Engineer: Which surface does this nanobody cover on its target, an FeS cluster biogenesis domain-containing protein?

The target: MIKEIKFTDKAIKQIKHLLSQKDKGSFFRIAIKGGGCSGFQYDFSVDKKPQEDDLKFENILIDKTSADMLKGSEVDYVSELIGNSFKISNPKSKSSCGCGVSFSL

The starting nanobody: EVQLLESGGGEVQPGGSLRLSCAASGFDFDIRAMSWYRQAPGKQREWVSVIYIVGETEYAESVKGRFTISRDNAKNTLYLQMSSLRAEDTAVYYCAKKDYYIYSTRNYWGQGTLVTVKP

Predicted complex (target, then binder):
């Protein structure tokens, strides 16, 4: 069963904002890396070059392994006490901490 | 409610020009990639062009160099400037919006506007 990866309007607004500050042809990259409080960490960055195994959707890049892990997830951009950050809600994850959000300027 | 209203179609001679418009409402236009599609009689609907949220554009090979997609985010309007029109460009042209769902094929469509290139 194929499950979608959804982006909220808030997430797309922030992605547009970040990309508008970069050279043409830049991409917003989402990756899952090891570490963090739940054993995984989400990484968000701006990248100029797709890799061979990347899933490319418009100006968004997700490597194949991360894309498979993110199926069924929602990518949001939320306000918290000190600042704003991207948040991924993954129905496969039991962790509530949301650790490992990083932000590239 | 999402609404997409195409206009600007009509009859034109070969080599002529038309500008199509698509008025959009019911969603945040400036954060959506927008596309044009067309459907000629007896054929499947085919992609024509897309404009992304940061202004990058792509075109089907059959229209490259003749058609220009553009958008005016202040007016919530998508445009298709068509030039050097040919008989094979005769079709109903549709404005389309996509939700941001990776692995989804869902589109919202307008009702279309007819372009006829007469010999």
């Amino acid at each position: 069963m194929i499950k979608e990866i959804k982006f909220t309007d808030k997430a797309i607004k922030q992605i547009k904002h970040l990309l508008s500050q970069k050279d043409k042809g830049s991409f917003f990259r989402i990756a899952i890396k090891g570490g963090g409080c739940s054993g995984f960490q989400y990484d968000f960055s701006v990248d100029k070059k797709p890799q061979e195994d990347d899933l490319k959707f418009e100006n968004i890049l997700i490597d194949k392994t991360s894309a498979d892990m993110l199926k069924g997830s929602e990518v949001d951009y939320v306000s918290e006490l000190i600042g704003n950050s991207f948040k991924i809600s993954n129905p496969k994850s039991k962790s509530s901490c949301g650790c490992g959000v990083s932000f590239s300027l | 409610e999402v609404q997409l209203l195409e206009s600007g179609g009509g009859e034109v001679q070969p080599g002529g020009s038309l500008r199509l418009s698509c008025a959009a409402s019911g969603f945040d236009f400036d954060i959506r990639a927008m596309s044009w599609y067309r459907q000629a009689p007896g054929k499947q609907r085919e992609w024509v062009s897309v404009i992304y949220i940061v202004g990058e554009t792509e075109y089907a090979e059959s229209v490259k160099g003749r058609f220009t997609i553009s958008r005016d985010n202040a007016k919530n309007t998508l445009y298709l400037q068509m030039s050097s029109l040919r008989a094979e460009d005769t079709a109903v042209y549709y404005c389309a919006k996509k939700d941001y769902y990776i692995y989804s094929t869902r589109n919202y469509w307008g009702q279309g506007t007819l372009v006829t290139v007469k010999p």

Analyst: It covers the target's N-terminal loop, the helix that follows, and a nearby strand carrying Leu55 and Phe57. In the binder's CDR3, Tyr100 and Ile102 form backbone hydrogen bonds with target Phe7 and Ile5, respectively. CDR1 lies along the helix, while CDR2 meets the helix and neighboring loops. Numbering is sequential along each chain, with no antibody scheme. The structures and binding effects described here may be plausible, but all are computed, not measured.

Engineer: What does D99P in CDR3 do?

Analyst: It is predicted to be harmless but no help, so the starting sequence remains the working design. Aspartate and proline alike only graze target Phe57.

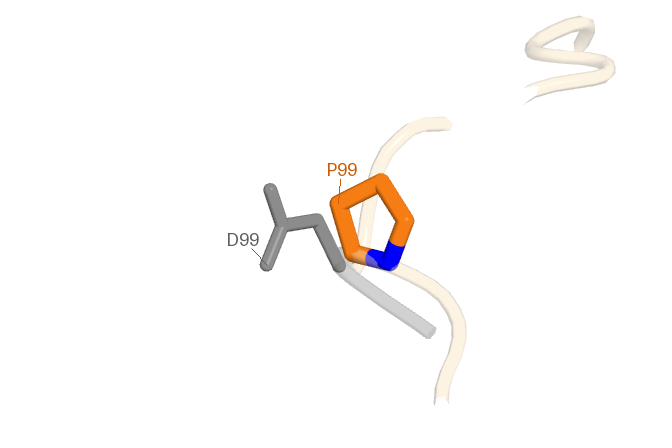
D99P, with the old side chain gray and the new one orange; target residues, blue in close-ups, are too distant to appear here. Throughout, dashed lines are the polar contacts of just the one model drawn; a bond that most other predictions lack is treated as absent in the text.

Engineer: What about R32N in CDR1 with K98R in CDR3?

Analyst: The pair is expected to help, and both enter the working design. Asn32 gives up the salt bridge to target Asp9, while Arg98 rests against target Phe57, where lysine had no lasting contact. Binder Ile31 gains target Ile12, though Tyr100 leaves target Ile60 and Ser104 loses its hydrogen bond to target Glu4. Neither change can be credited alone.

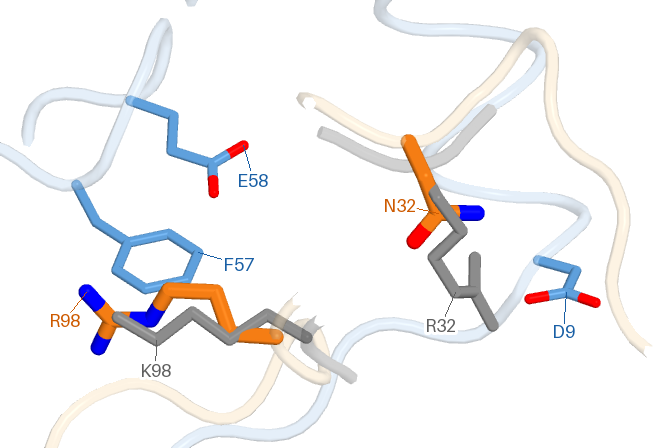
K98R and R32N with target Asp9, Phe57 and Glu58.

Engineer: And D99P on this background?

Analyst: Now it ranks better and is kept. Either residue still only brushes target Phe57, so contacts don't explain the gain. Proline restricts the backbone, which may suit the loop once the preceding changes are present.

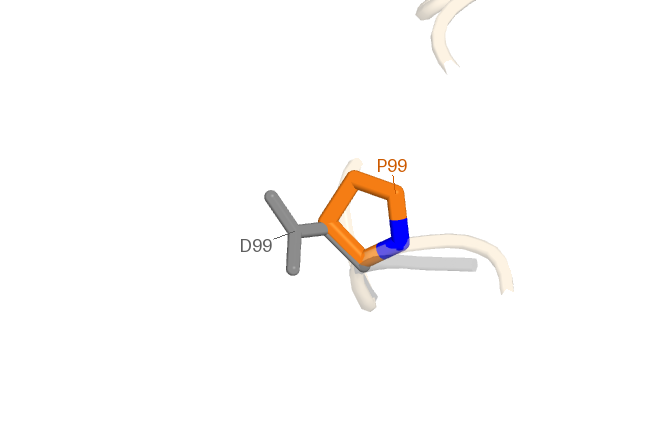
D99P, with no target residue near enough to draw.

Engineer: How do Y100W and Y103W fare together in CDR3?

Analyst: They are predicted to diminish binding, so both tyrosines stay. Trp100 reaches target Ile60 but loses the hydrogen bond to target Glu58, and Trp103 adds target Ala67. The larger rings touch more without evidently fitting better, and either could be responsible.

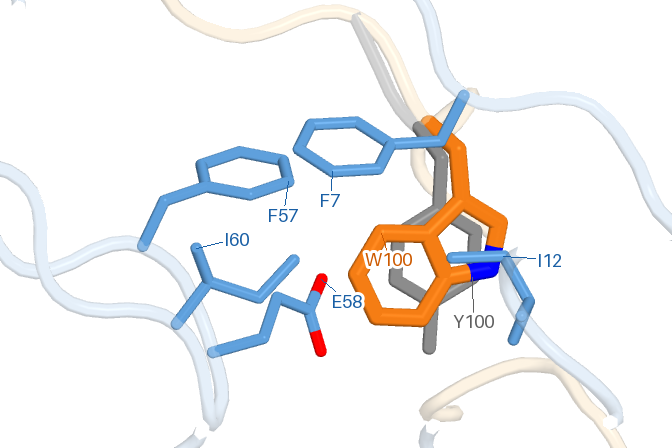
Y100W with target Phe7, Ile12, Phe57, Glu58 and Ile60.

Engineer: What about Y100D with S104R in the same loop?

Analyst: That variant ranks far worse and is dropped. It cannot be placed reliably on the target, so its contacts are unknown. Tyr100 had lain against target Ile12, Phe57 and Glu58, and Ser104 against target Glu4. Aspartate may be ill suited to a hydrophobic patch beside a glutamate, but Arg104 could contribute too.

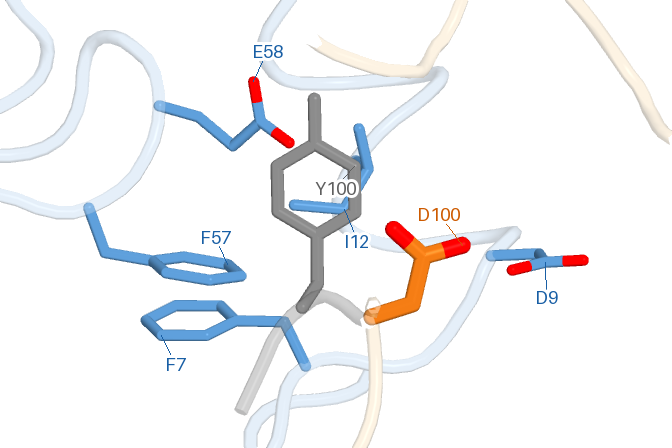
Y100D with target Phe7, Asp9, Ile12, Phe57 and Glu58.

Engineer: And Y103G alone?

Analyst: It is expected to hurt, and Tyr103 stays. The ring covers target Ile5, Leu55 and Lys71, whereas glycine merely skims target Glu4. Binder Ile102 also loses its packing against target Ile5, suggesting that the ring supports its neighbor.

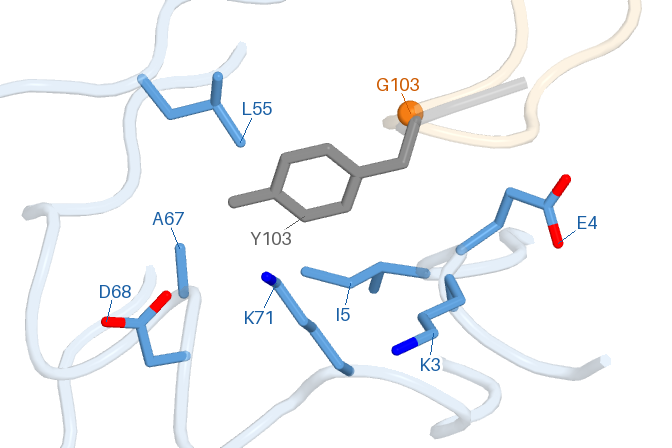
Y103G with target residues including Glu4, Ile5, Leu55 and Lys71.

Engineer: What does D30E do in CDR1?

Analyst: The predicted effect is neutral, so Asp30 remains. Both acids make a salt bridge and a backbone hydrogen bond with target Lys16, whose flexible side chain probably accommodates the extra length.

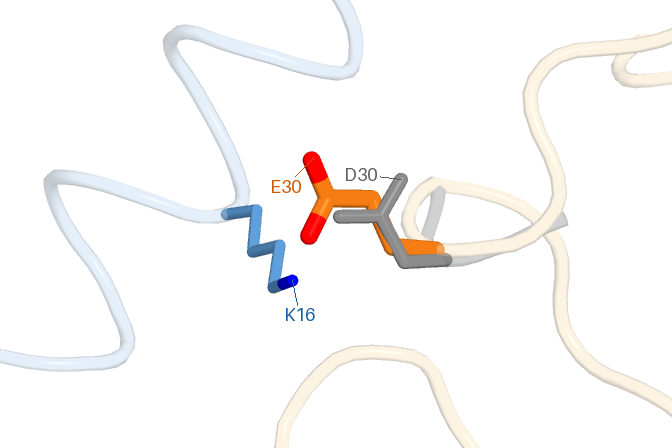
D30E with target Lys16.

Engineer: How about R98K with Y103F?

Analyst: Together they are predicted to be harmful, and neither is kept. Lys98 still meets target Phe57. Phe103 retains the tyrosine's partners and adds target Ala67, but binder Ile102 slips off target Leu55. The cost could come from losing arginine's guanidinium, tyrosine's hydroxyl, or both.

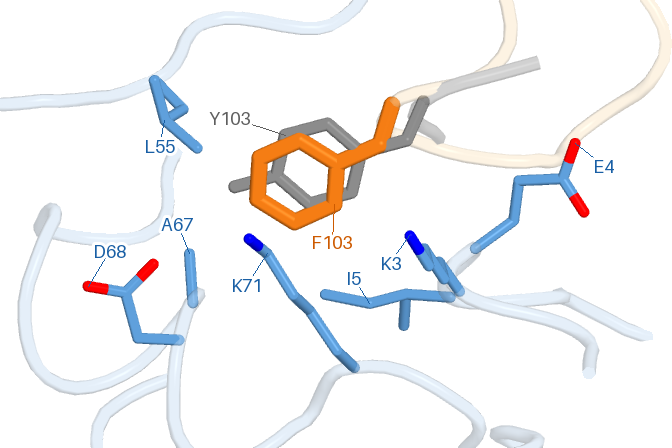
Y103F with target residues including Ile5, Leu55, Ala67 and Lys71.

Engineer: What happens with Y100R?

Analyst: It ranks worse and is set aside. Arg100 keeps the backbone bond to target Phe7 and lies against Phe7 and Ile12, but leaves target Phe57 and Glu58. Binder Ile31 loses target Ile12, while binder Val54 gains target Lys16. A flexible, charged chain seems a poor substitute for a ring on this largely hydrophobic patch.

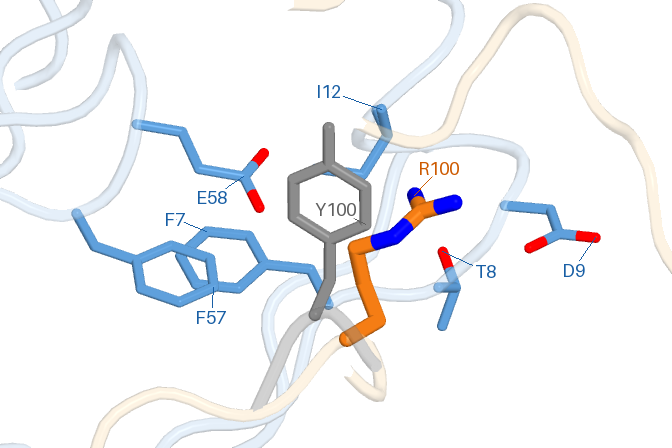
Y100R with target residues including Phe7, Ile12, Phe57 and Glu58.

Engineer: And Y101L, next door in CDR3?

Analyst: This change is predicted to boost binding and joins the working design. Leucine sits against target Glu4 and Lys6 just as tyrosine does, so the contacts offer no clear reason. It may fit the aliphatic stems of those charged residues more comfortably.

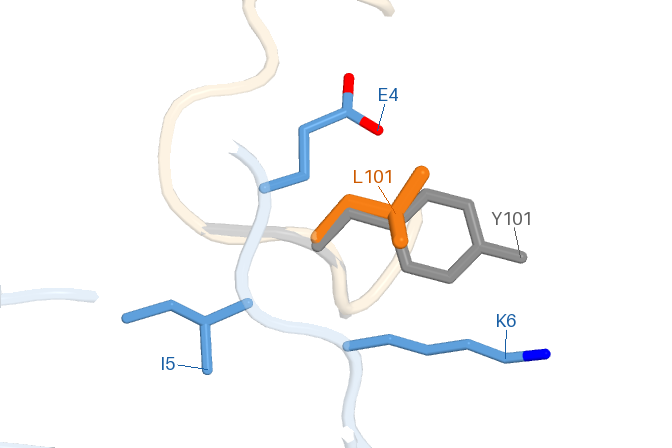
Y101L with target Glu4, Ile5 and Lys6.

Engineer: What does D30E do with Leu101 in place?

Analyst: It again ranks about level, and Asp30 stays. The salt bridge and backbone hydrogen bond to target Lys16 persist, and the longer acid finds no new partner.

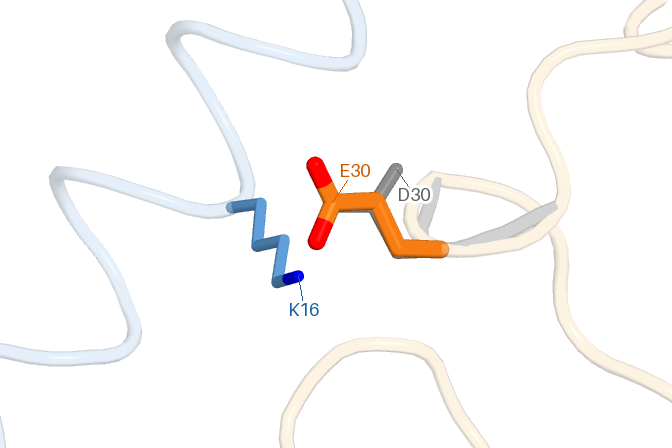
D30E beside target Lys16.

Engineer: How does I102W in CDR3 fare?

Analyst: It is predicted to be very harmful and is discarded. Ile102 nestles among target Ile5, Phe7, Leu55 and Phe57. Tryptophan keeps those and the backbone bond, and extends to target Lys56, Ile60, Leu61 and Ile62. Meanwhile binder Tyr100 gains packing with target Phe7 but loses both its packing and hydrogen bond with target Glu58. The bulk may distort the loop's fit.

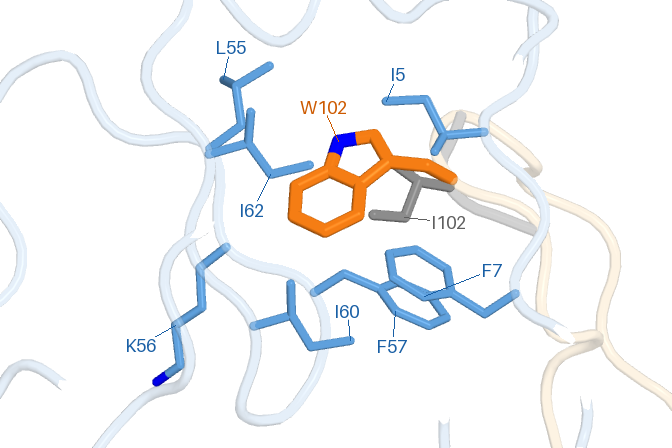
I102W with target Ile5, Phe7, Leu55, Lys56, Phe57, Ile60 and Ile62.

Engineer: What about E56N in CDR2?

Analyst: It is predicted to be harmless, though it is not adopted. Binder Glu56 leans on target Lys24 and hydrogen-bonds to the backbone of target Gly25. Asparagine has only glancing contact with those and target Asn59, so this edge apparently contributes little.

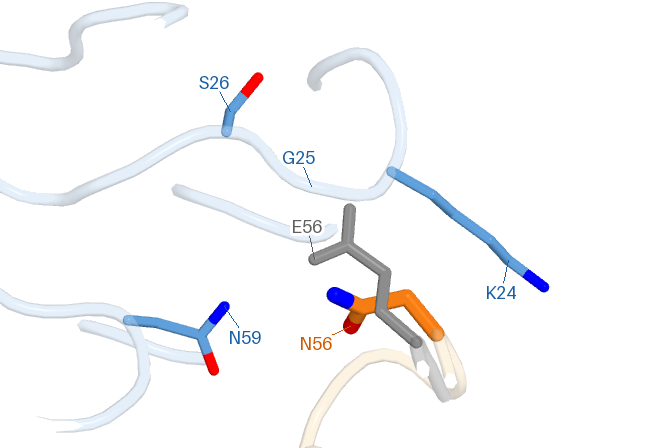
E56N with target Lys24, Gly25, Ser26 and Asn59.

Engineer: And I53L, also in CDR2?

Analyst: That one is expected to hurt, so Ile53 remains. Leucine keeps target Lys16 and adds target Ile12, while binder Val54 picks up target Ser20. These gains don't explain the decline; isoleucine's branching near the backbone may suit the loop better.

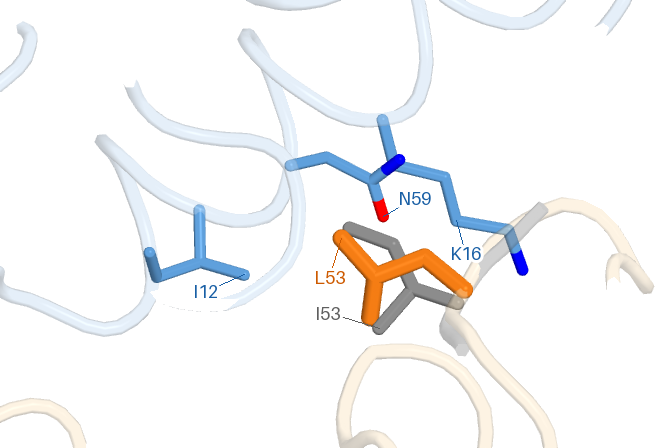
I53L with target Ile12, Lys16 and Asn59.

Engineer: What does Y100H do?

Analyst: It ranks about the same, and the working design keeps tyrosine. Histidine holds the backbone bond and rests against target Phe7 and Ile12, but gives up target Phe57 and Glu58. Those contacts therefore look dispensable, and losing them is unlikely to explain arginine's result alone. A modest aromatic ring may matter more.

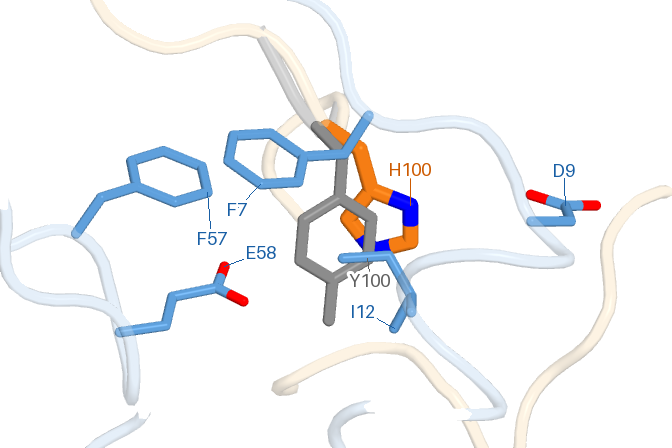
Y100H with target Phe7, Asp9, Ile12, Phe57 and Glu58.

Engineer: How about D30S?

Analyst: It is expected neither to help nor to hurt, and is not carried forward. Serine keeps the backbone hydrogen bond to target Lys16 without the salt bridge, and binder Glu56 comes away from target Lys24. The charge at binder position 30 seems optional.

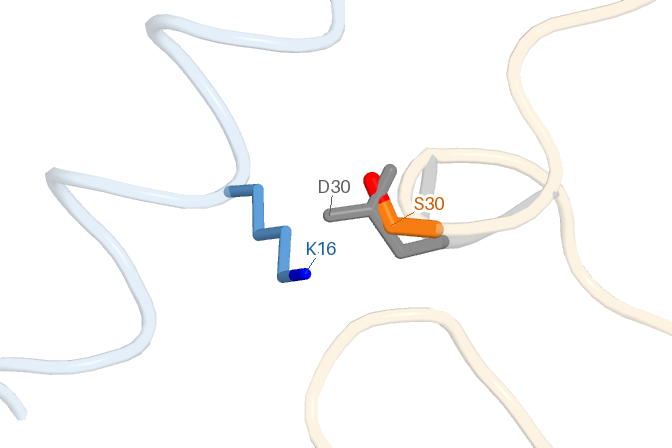
D30S with target Lys16.

Engineer: And Y100R, now alongside Leu101?

Analyst: It is predicted to diminish binding sharply, so Tyr100 stays. Arginine keeps the backbone bond and target Ile12, and even forms a salt bridge with target Asp9. It again leaves target Phe57 and Glu58, and binder Ile31 again loses target Ile12. The new charge pair apparently cannot compensate for the ring.

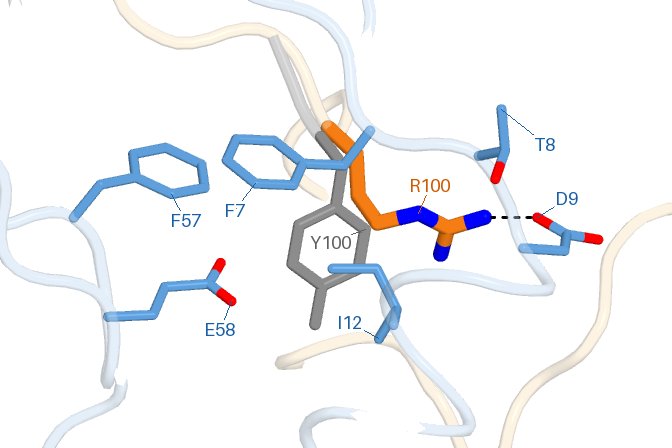
Y100R with target residues including Phe7, Asp9, Ile12 and Phe57.

Engineer: What about R98F with I102N?

Analyst: The variant ranks far worse and is not kept. No dependable bound arrangement emerges for it. Arg98 had touched target Phe57, and Ile102 had occupied the hydrophobic patch beside it. Polar asparagine is plausibly costly there, but its effect cannot be separated from that of Phe98.

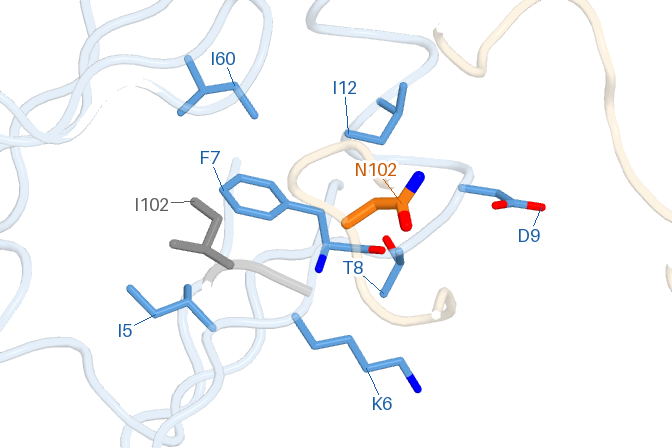
I102N laid onto the working design's pose, with target residues including Ile5, Phe7, Ile12 and Ile60.

Engineer: Which design comes out best overall?

Analyst: The one carrying R32N, K98R, D99P and Y101L, which ranks far better than the start and has a confidently predicted interface.

Its sequence: EVQLLESGGGEVQPGGSLRLSCAASGFDFDINAMSWYRQAPGKQREWVSVIYIVGETEYAESVKGRFTISRDNAKNTLYLQMSSLRAEDTAVYYCAKRPYLIYSTRNYWGQGTLVTVKP

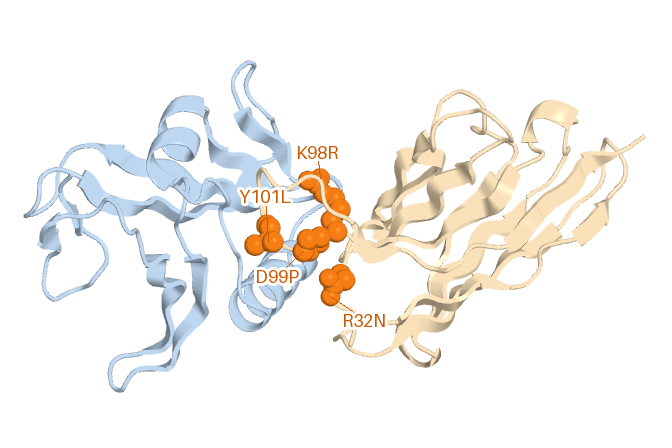
The whole final complex, with the target pale blue, the binder pale orange, and side chains that differ from the start as orange spheres.

Engineer: So what does this target want from a binder?

Analyst: The predictions favor a CDR3 that pairs its backbone with target Ile5 and Phe7 and covers the adjacent hydrophobic surface. On the binder, that means tyrosine or histidine at 100, leucine over tyrosine at 101, isoleucine at 102 and tyrosine at 103. They also favor Asn32 and Arg98 as a pair, Pro99 once that pair is present, and isoleucine over leucine at 53. Binder positions 30 and 56 tolerate the polar alternatives tried.

They argue against arginine at 100, tryptophan at 102 and glycine at 103. Aspartate at 100, asparagine at 102 and tryptophans at 100 and 103 are suspect too, though seen only in paired changes. On this surface, side chains of suitable size and character appear to matter more than added contacts or salt bridges.